# Minibinder trials against a HypC/HybG/HupF chaperone

The target was a HypC/HybG/HupF family hydrogenase formation chaperone from the TACK group.

Target sequence: MCLGIPARIVNVKGDRAVVDFGGVTREVDTSLIEVSPGDYVIVHAGIVISKVDREEAEETLKLLKEIVEAISGREGPDG

Starting binder sequence: SPSKIVRKVARKLKKKGYVSIAKRAAGMLSVIYPDDEGLSDDAADARANYIVDVLEENPNIMRRIERIYERQAAAA

Structure prediction before any mutation:
């Protein structure tokens, strides 16, 4: 069972890249799959495990962003 | 392994009958909460309760999590 989360490649530096999970950025391991900025990928346990189409990834990334906003919105920045 | 917050959310969702959604929600929340940042068990539980409440208040989000989970499971 593959529990990967899609992300967009922002920058690539050797075997690592910065990715965007719909407003949350993380550094991930890209040693398994060659990637370029703008690629959409699936990340599992900090590792890029496949590439995906933009349309498929954007639905999940939009959902992740909405989850983050809903969690943050109830407490608000000013708490 | 998932943080306490993420594990507690998954467990709470399963107990409420959201079994198909719980694992996918846990995966997505692991991006947001990669570790517990020193939270006590009680604080992590309170945070998990809050997250579950937020999800239940947003049934469109819950339905979309379920749909994406089914798609990813089929691709594996």
């Amino acid at each position: 069972m593959c529990l990967g989360i899609p992300a967009r490649i922002v920058n690539v530096k050797g075997d690592r890249a910065v990715v965007d999970f719909g407003g949350v950025t993380r550094e991930v391991d890209t040693s398994l799959i060659e990637v370029s900025p703008g690629d959409y990928v699936i990340v599992h346990a900090g590792i890029v495990i496949s590439k995906v189409d933009r349309e498929e990834a954007e639905e999940t990334l939009k959902l992740l962003k909405e989850i983050v906003e809903a969690i943050s919105g109830r407490e608000g920045p000013d708490g | 392994s998932p943080s306490k917050i993420v594990r507690k959310v998954a467990r709470k969702l399963k107990k409420k009958g959201y079994v198909s959604i719980a694992k996918r929600a846990a995966g997505m929340l692991s991006v947001i909460y990669p570790d517990d940042e020193g939270l006590s068990d009680d604080a992590a539980d309170a945070r998990a309760n809050y997250i579950v409440d937020v999800l239940e208040e947003n049934p469109n989000i819950m339905r979309r999590i379920e749909r994406i989970y089914e798609r990813q499971a089929a691709a594996a």

All structures and binding outcomes here were predicted by computation, and none was measured.

## Trial 1: V31I and I61N

Given V31I and I61N, the binder was predicted to bind worse than the starting design, which remained the baseline. Binder V31, in helix 2, had nestled among target I5, F21, V24 and L64, with a backbone hydrogen bond to R26. Binder I61, in helix 4, had rested on target E66 and I67. The variant could not be placed reliably, so crowding at position 31 and lost hydrophobic packing at 61 were only possible explanations.

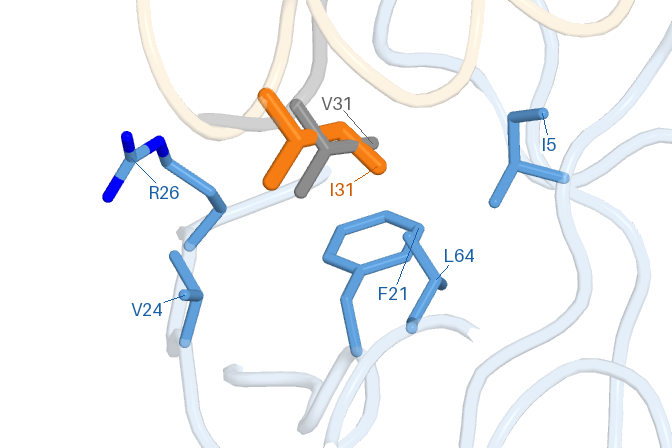
Binder V31I beside target I5, F21, V24, R26 and L64, with the old side chain gray, the new one orange and target residues blue. The close-ups each come from a single predicted structure, whose polar contacts are dashed; the text follows the consensus of the predictions, so the two can differ.

## Trial 2: S20E, G27A and A73L

Carrying S20E, G27A and A73L, the binder improved on the baseline in predicted binding. In helix 4, the longer L73 reached target M1, where alanine had made no lasting contact. In helix 2, A27 brushed target L3 as well as I5, while position 20 stayed off the interface. Binder Y69 gained a hydrogen bond to the backbone of target G4, and binder V54 lost target R74. Added nonpolar contact with the target's N-terminus may have helped, though no mutation was isolated. All three were carried forward.

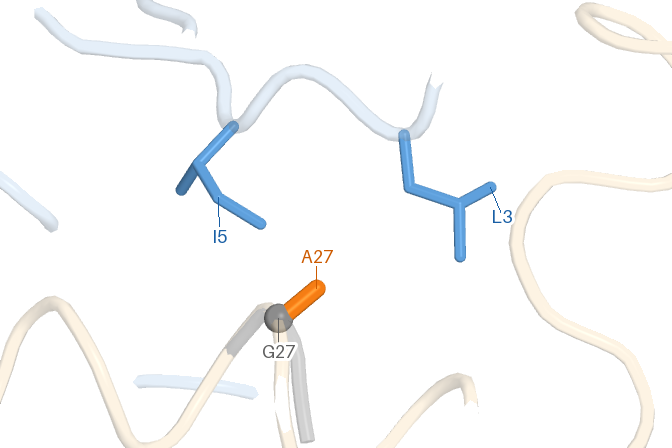
Binder G27A with target L3 and I5.

## Trial 3: L29P and A46S

For L29P with A46S, binding was expected to fall sharply, and the baseline stood. Binder L29 had only grazed target I67 and I71, and binder A46, in helix 3, had made no consistent contact. No dependable complex emerged for the variant. With so little direct contact at stake, damage to the fold seemed plausible, since proline lacks the backbone NH that a helix uses for hydrogen bonding and could have distorted helix 2.

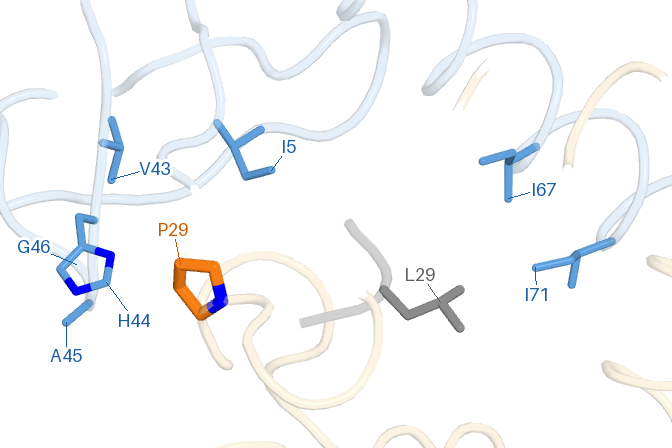
Binder L29P, overlaid on the earlier design's pose, with target I5, V43, H44, A45, G46, I67 and I71.

## Trial 4: A27I, M28H and Y50K

The variant with A27I, M28H and Y50K came out as a weaker binder in the prediction and was dropped. Binder I27 pressed more fully against target L3 and I5, and binder Q72 picked up L3. However, H28 lost the methionine's contact with target I5 while keeping L63, L64 and I67. In helix 3, Y50 had lain against target I71 and R74 and hydrogen-bonded to the I71 backbone, whereas lysine touched only target E75. Either loss could have outweighed the added packing.

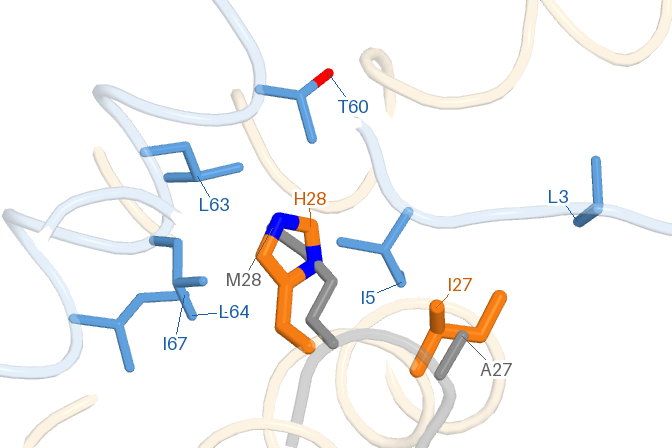
Binder M28H and A27I with target L3, I5, T60, L63, L64 and I67.

## Trial 5: V54H and R64Y

With V54H and R64Y in place, the modelled binder engaged the target far worse than the baseline did, and neither mutation was kept. Binder V54, in helix 3, had sat against target A70 and I71. Binder R64, in helix 4, had leaned on target L63 and formed a salt bridge with E66. Histidine is bulkier and more polar than valine, and tyrosine cannot supply arginine's charge. Either might have mattered, but the variant's position on the target was too uncertain to tell.

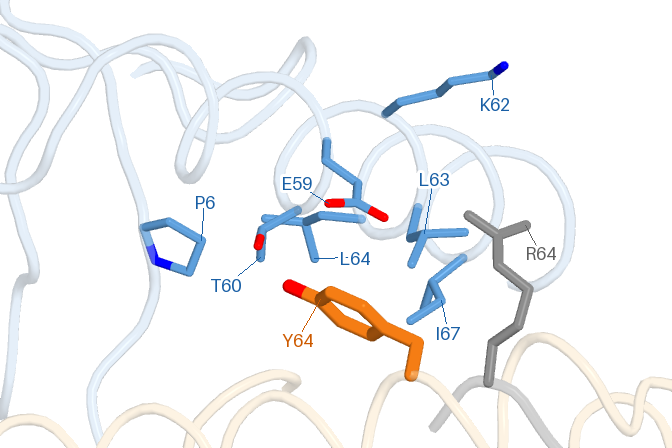
Binder R64Y with nearby target residues, including E59, K62, L63 and I67.

## Trial 6: A27V, M28L and V31D

Following A27V, M28L and V31D, the complex was predicted to be much less stable, so the baseline was retained. All three lay in helix 2, where M28 had spanned target I5, L63, L64 and I67, and binder V31 had occupied the neighboring hydrophobic patch. Burying an aspartate there would be costly, because a charged group would have to shed its water. That remained an inference, as the mutations came together and gave no trustworthy structure of the complex.

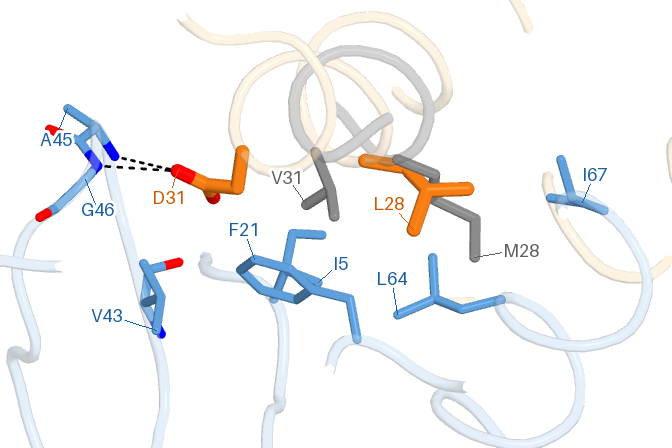
Binder V31D and M28L with target residues including I5, F21, L64 and I67.

## Trial 7: L29K, V31E and L73V

When given L29K, V31E and L73V, the binder was expected to bind far worse, and the set was discarded. The new contacts could not be established. As in trial 6, an acid replaced the valine facing target I5, F21, V24 and L64, suggesting that this patch disfavored charge. Lysine also brought a charge to a position near target I67 and I71, and the shorter binder V73 may have failed to reach target M1.

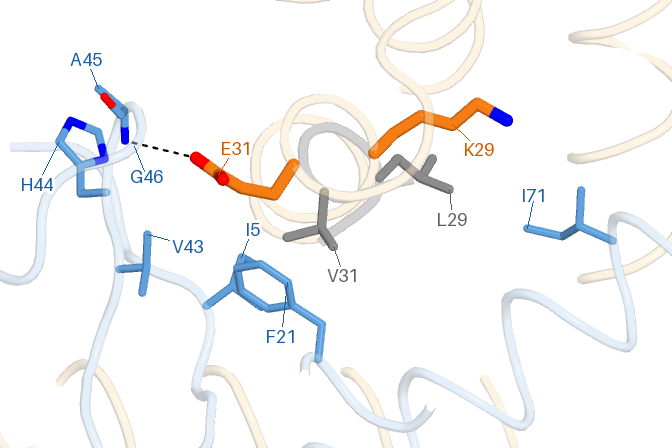
Binder V31E and L29K with target residues including I5, F21, V43 and I71.

## Trial 8: Y50K

Carrying Y50K alone, the binder was impaired in computed binding relative to the baseline, so tyrosine stayed. Lysine found no steady partner, giving up both the packing against target I71 and R74 and the hydrogen bond to the I71 backbone. Binder V31 also lost target L64, and binder I68 lost target E59. A flexible, charged chain apparently could not replace the broad aromatic surface, which may account for part of the loss in trial 4.

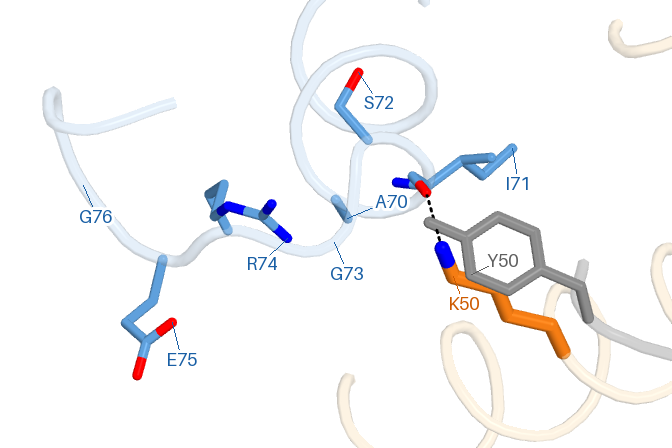
Binder Y50K beside the target stretch from A70 to G76.

## Trial 9: A27V

For A27V, binding was expected to hold about level, and the baseline kept its alanine. That residue had lightly touched target L3 and I5, while valine settled more firmly against L3. Position 27 thus seemed to have room for a small branched side chain without clearly profiting from it. This also made A27V an unlikely sole cause of the large drop in trial 6.

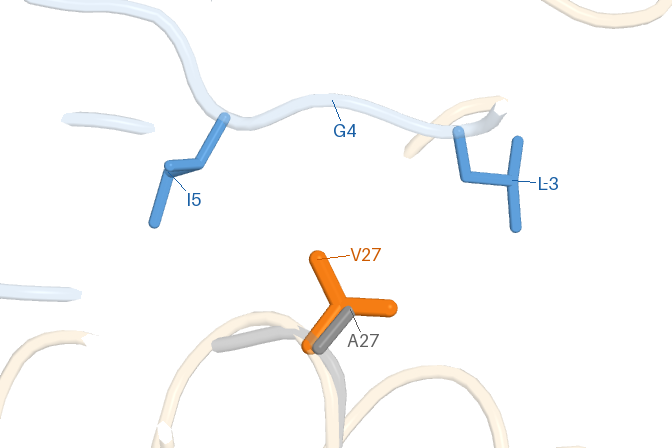
Binder A27V with target L3, G4 and I5.

## Trial 10: A27E, A43L and I68R

The prediction for the A27E, A43L and I68R variant was weaker binding, and it was set aside. Binder E27 lay against hydrophobic target L3, and position 43, in helix 3, remained out of contact. In helix 4, I68 had packed against target E59, T60 and L63. Of these, arginine kept only T60, hydrogen-bonding to it and to the backbone of target G4, while binder Y69 lost its own bond to G4. The new polar contacts may not have repaid what they displaced.

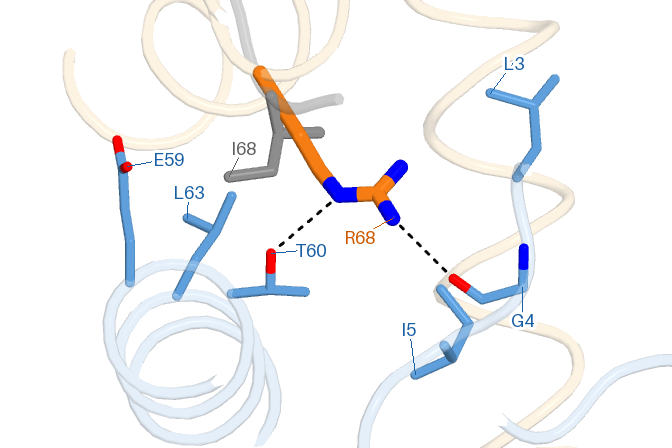
Binder I68R with target L3, G4, I5, E59, T60 and L63.

## Trial 11: A27V and Y50W

With A27V and Y50W in place, the target was predicted to be engaged about as well as by the baseline, which stayed unchanged. Binder V27 this time rested on target I5. Tryptophan kept the packing against target I71 and R74 and extended it to E75, G76 and P77, but lacked tyrosine's hydrogen bond. Set beside Y50K, this suggested that aromatic cover of target I71 mattered, and that a larger ring might offset the missing bond.

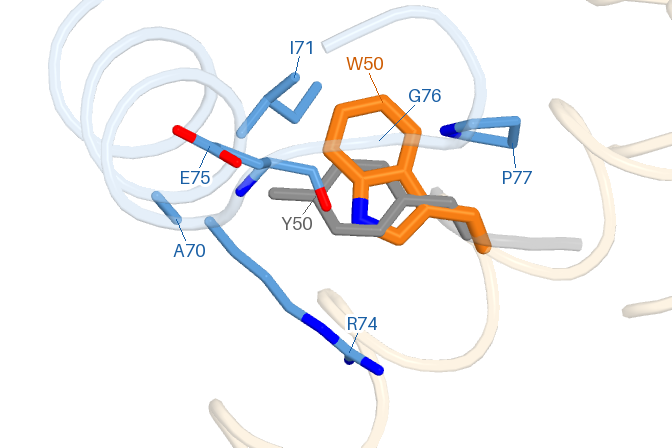
Binder Y50W with target A70, I71 and R74 through P77.

## Trial 12: V31P and I51L

Following V31P and I51L, the modelled complex was less stable, and both were rejected. Binder P31 retained target I5, F21 and the backbone bond to R26 but lost V24 and L64. In helix 3, L51 touched target I71 as isoleucine had. Binder I32, Y50 and I65 lost packing against target L64, I71 and I67, respectively. This thinner hydrophobic contact probably outweighed new links from binder I61 and R67 to target L63 and E59.

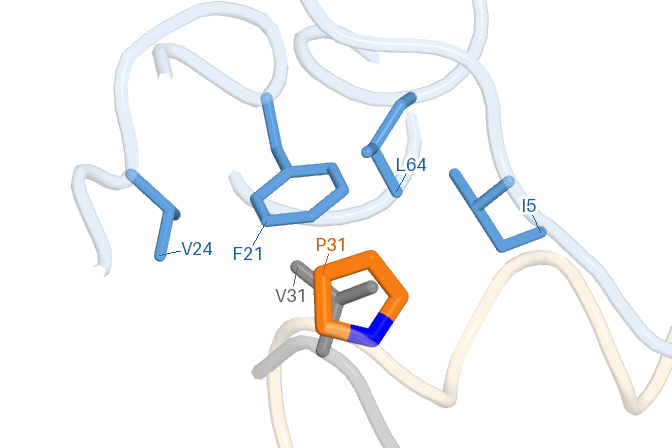
Binder V31P with target I5, F21, V24 and L64.

## Trial 13: R24M

Given R24M, the binder was predicted to bind better and became the new baseline. In helix 2 of the previous baseline, arginine had just skimmed target L3, whereas methionine lightly touched L3, G4 and I5. An uncharged, flexible side chain plausibly suited this nonpolar stretch better.

The benefit could also have been indirect. Binder A27 now packed against target I5, binder I61 traded target E66 for L63, and binder R67 formed a salt bridge with target E59, although binder I68 lost E59 and L63.

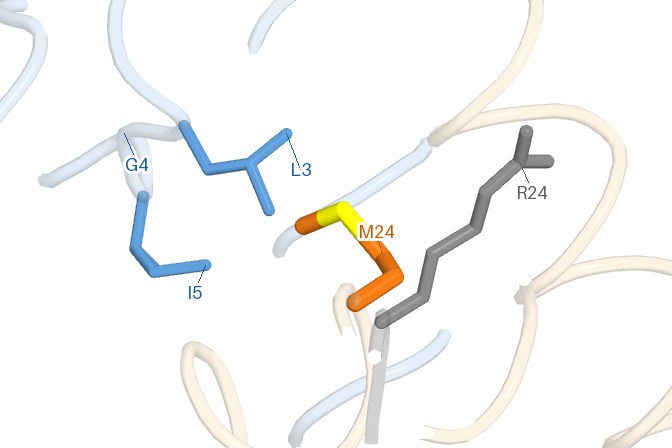
Binder R24M with target L3, G4 and I5.

## Trial 14: A27M, Y50R and Y69F

Carrying A27M, Y50R and Y69F, the binder fell below the baseline in predicted binding and was not kept. Binder M27 widened its contact from target I5 to L3, G4 and I5, and binder F69 lay against L3 as tyrosine had. Binder R50, however, held no consistent contact, forfeiting target I71 and R74. The resemblance to Y50K made the lost ring at position 50 the likeliest cause, though this trial did not isolate it.

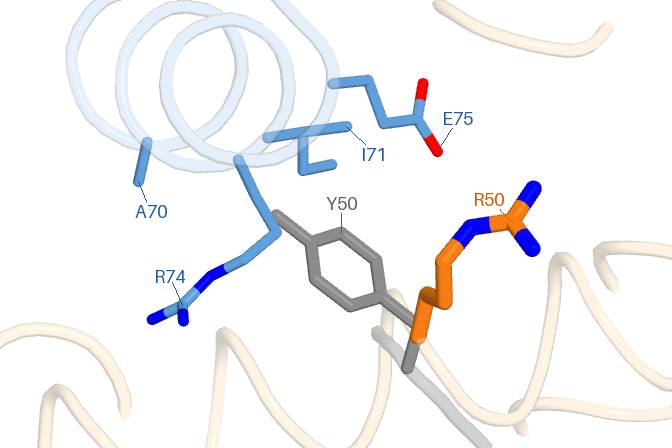
Binder Y50R with target A70, I71, R74 and E75.

## Trial 15: A27V and R64L

For A27V with R64L, binding was expected to decline, leaving the baseline in place. Binder V27 contacted target L3, G4 and I5, and binder I68 regained target L63. Leucine at binder position 64 preserved the packing against target L63 but removed the salt bridge to E66. Since A27V had been neutral on the previous baseline, the missing charge pair was the more probable explanation.

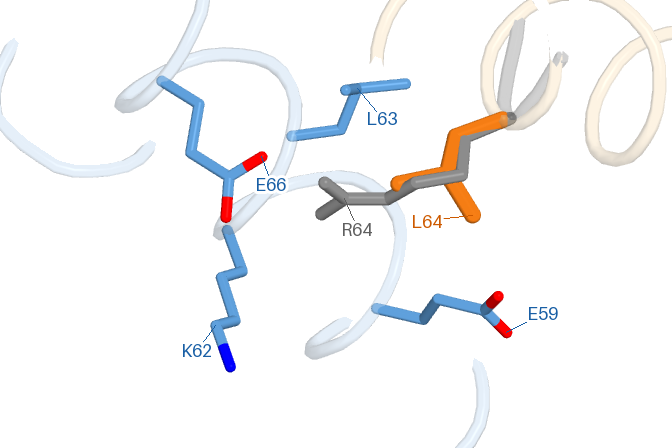
Binder R64L with target E59, K62, L63 and E66.

## Trial 16: E70R and A76Q

The E70R and A76Q variant came out ahead in computed binding, and both mutations joined the baseline. Position 70, in helix 4, had no stable target contact before or after. At the binder's C-terminus, A76 had only brushed target M1, while glutamine hydrogen-bonded to the backbone of target C2. Binder M24 and A27 gained packing against target L3, and binder I68 regained target E59, but binder Y50 and E57 lost target R74. A firmer hold on the target's N-terminus may have helped, although an effect of the charge reversal could not be excluded.

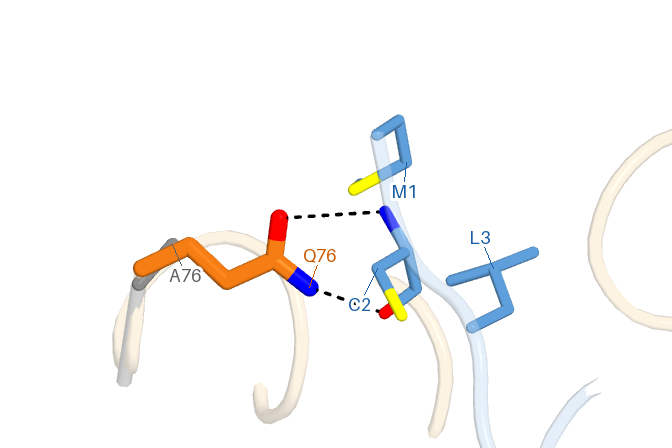
Binder A76Q with target M1, C2 and L3.

## Trial 17: M28W and V31Y

With M28W and V31Y in place, predicted engagement of the target was far poorer, and the baseline was kept. Binder W28 retained all of methionine's partners and added target T60. Binder Y31 kept target I5, F21 and R26 and hydrogen-bonded to the G46 backbone, but lost V24 and L64. Binder A27 and I32 also lost target I5 and L64, respectively. Two large rings may have disturbed the close fit of helix 2, though the contacts alone did not explain so large a drop.

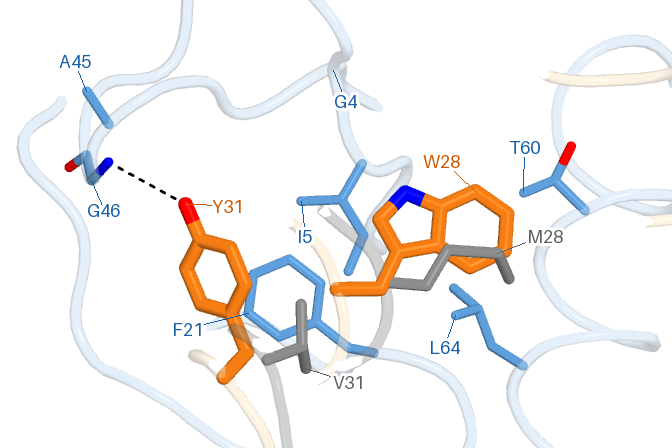
Binder V31Y and M28W with target residues including I5, F21, G46, T60 and L64.

## The best design

The design from trial 16 was the best overall, carrying S20E, R24M, G27A, E70R, A73L and A76Q. It was predicted to bind far better than the starting design, and its interface was modelled with confidence.

Final binder sequence: SPSKIVRKVARKLKKKGYVEIAKMAAAMLSVIYPDDEGLSDDAADARANYIVDVLEENPNIMRRIERIYRRQLAAQ

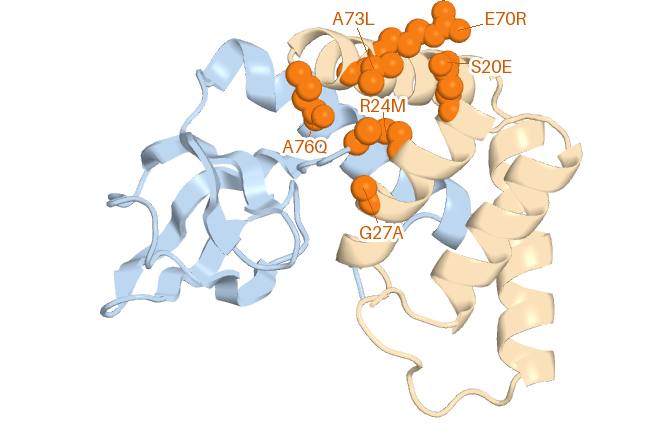
The whole final complex, with the target pale blue, the binder pale orange and side chains that differ from the start as orange spheres.

## What the predictions favored

The predictions favored a hydrophobic center on binder helix 2, with M28, V31 and I32 covering target I5, F21, V24 and the helical face from L63 to V68. Flexible methionine at 28 and compact valine at 31 appeared to fit best: every replacement fared worse, although always alongside other mutations. On helix 3, position 50 favored an aromatic ring against target I71, supported by binder I51 and V54. Helix 4 supplied nonpolar packing through I61, I65 and I68, plus arginines at 64, 67 and 71 for target E66 and E59.

Each predicted gain came with more contact at the target's N-terminus. The favored binder residues there were methionine at 24, a small nonpolar residue at 27, leucine at 73 and a hydrogen-bonding glutamine at 76, though only R24M was shown to help on its own. The predictions argued against proline in helix 2, charge or large rings in the hydrophobic center, lysine or arginine at 50, and loss of the positive charge at 64.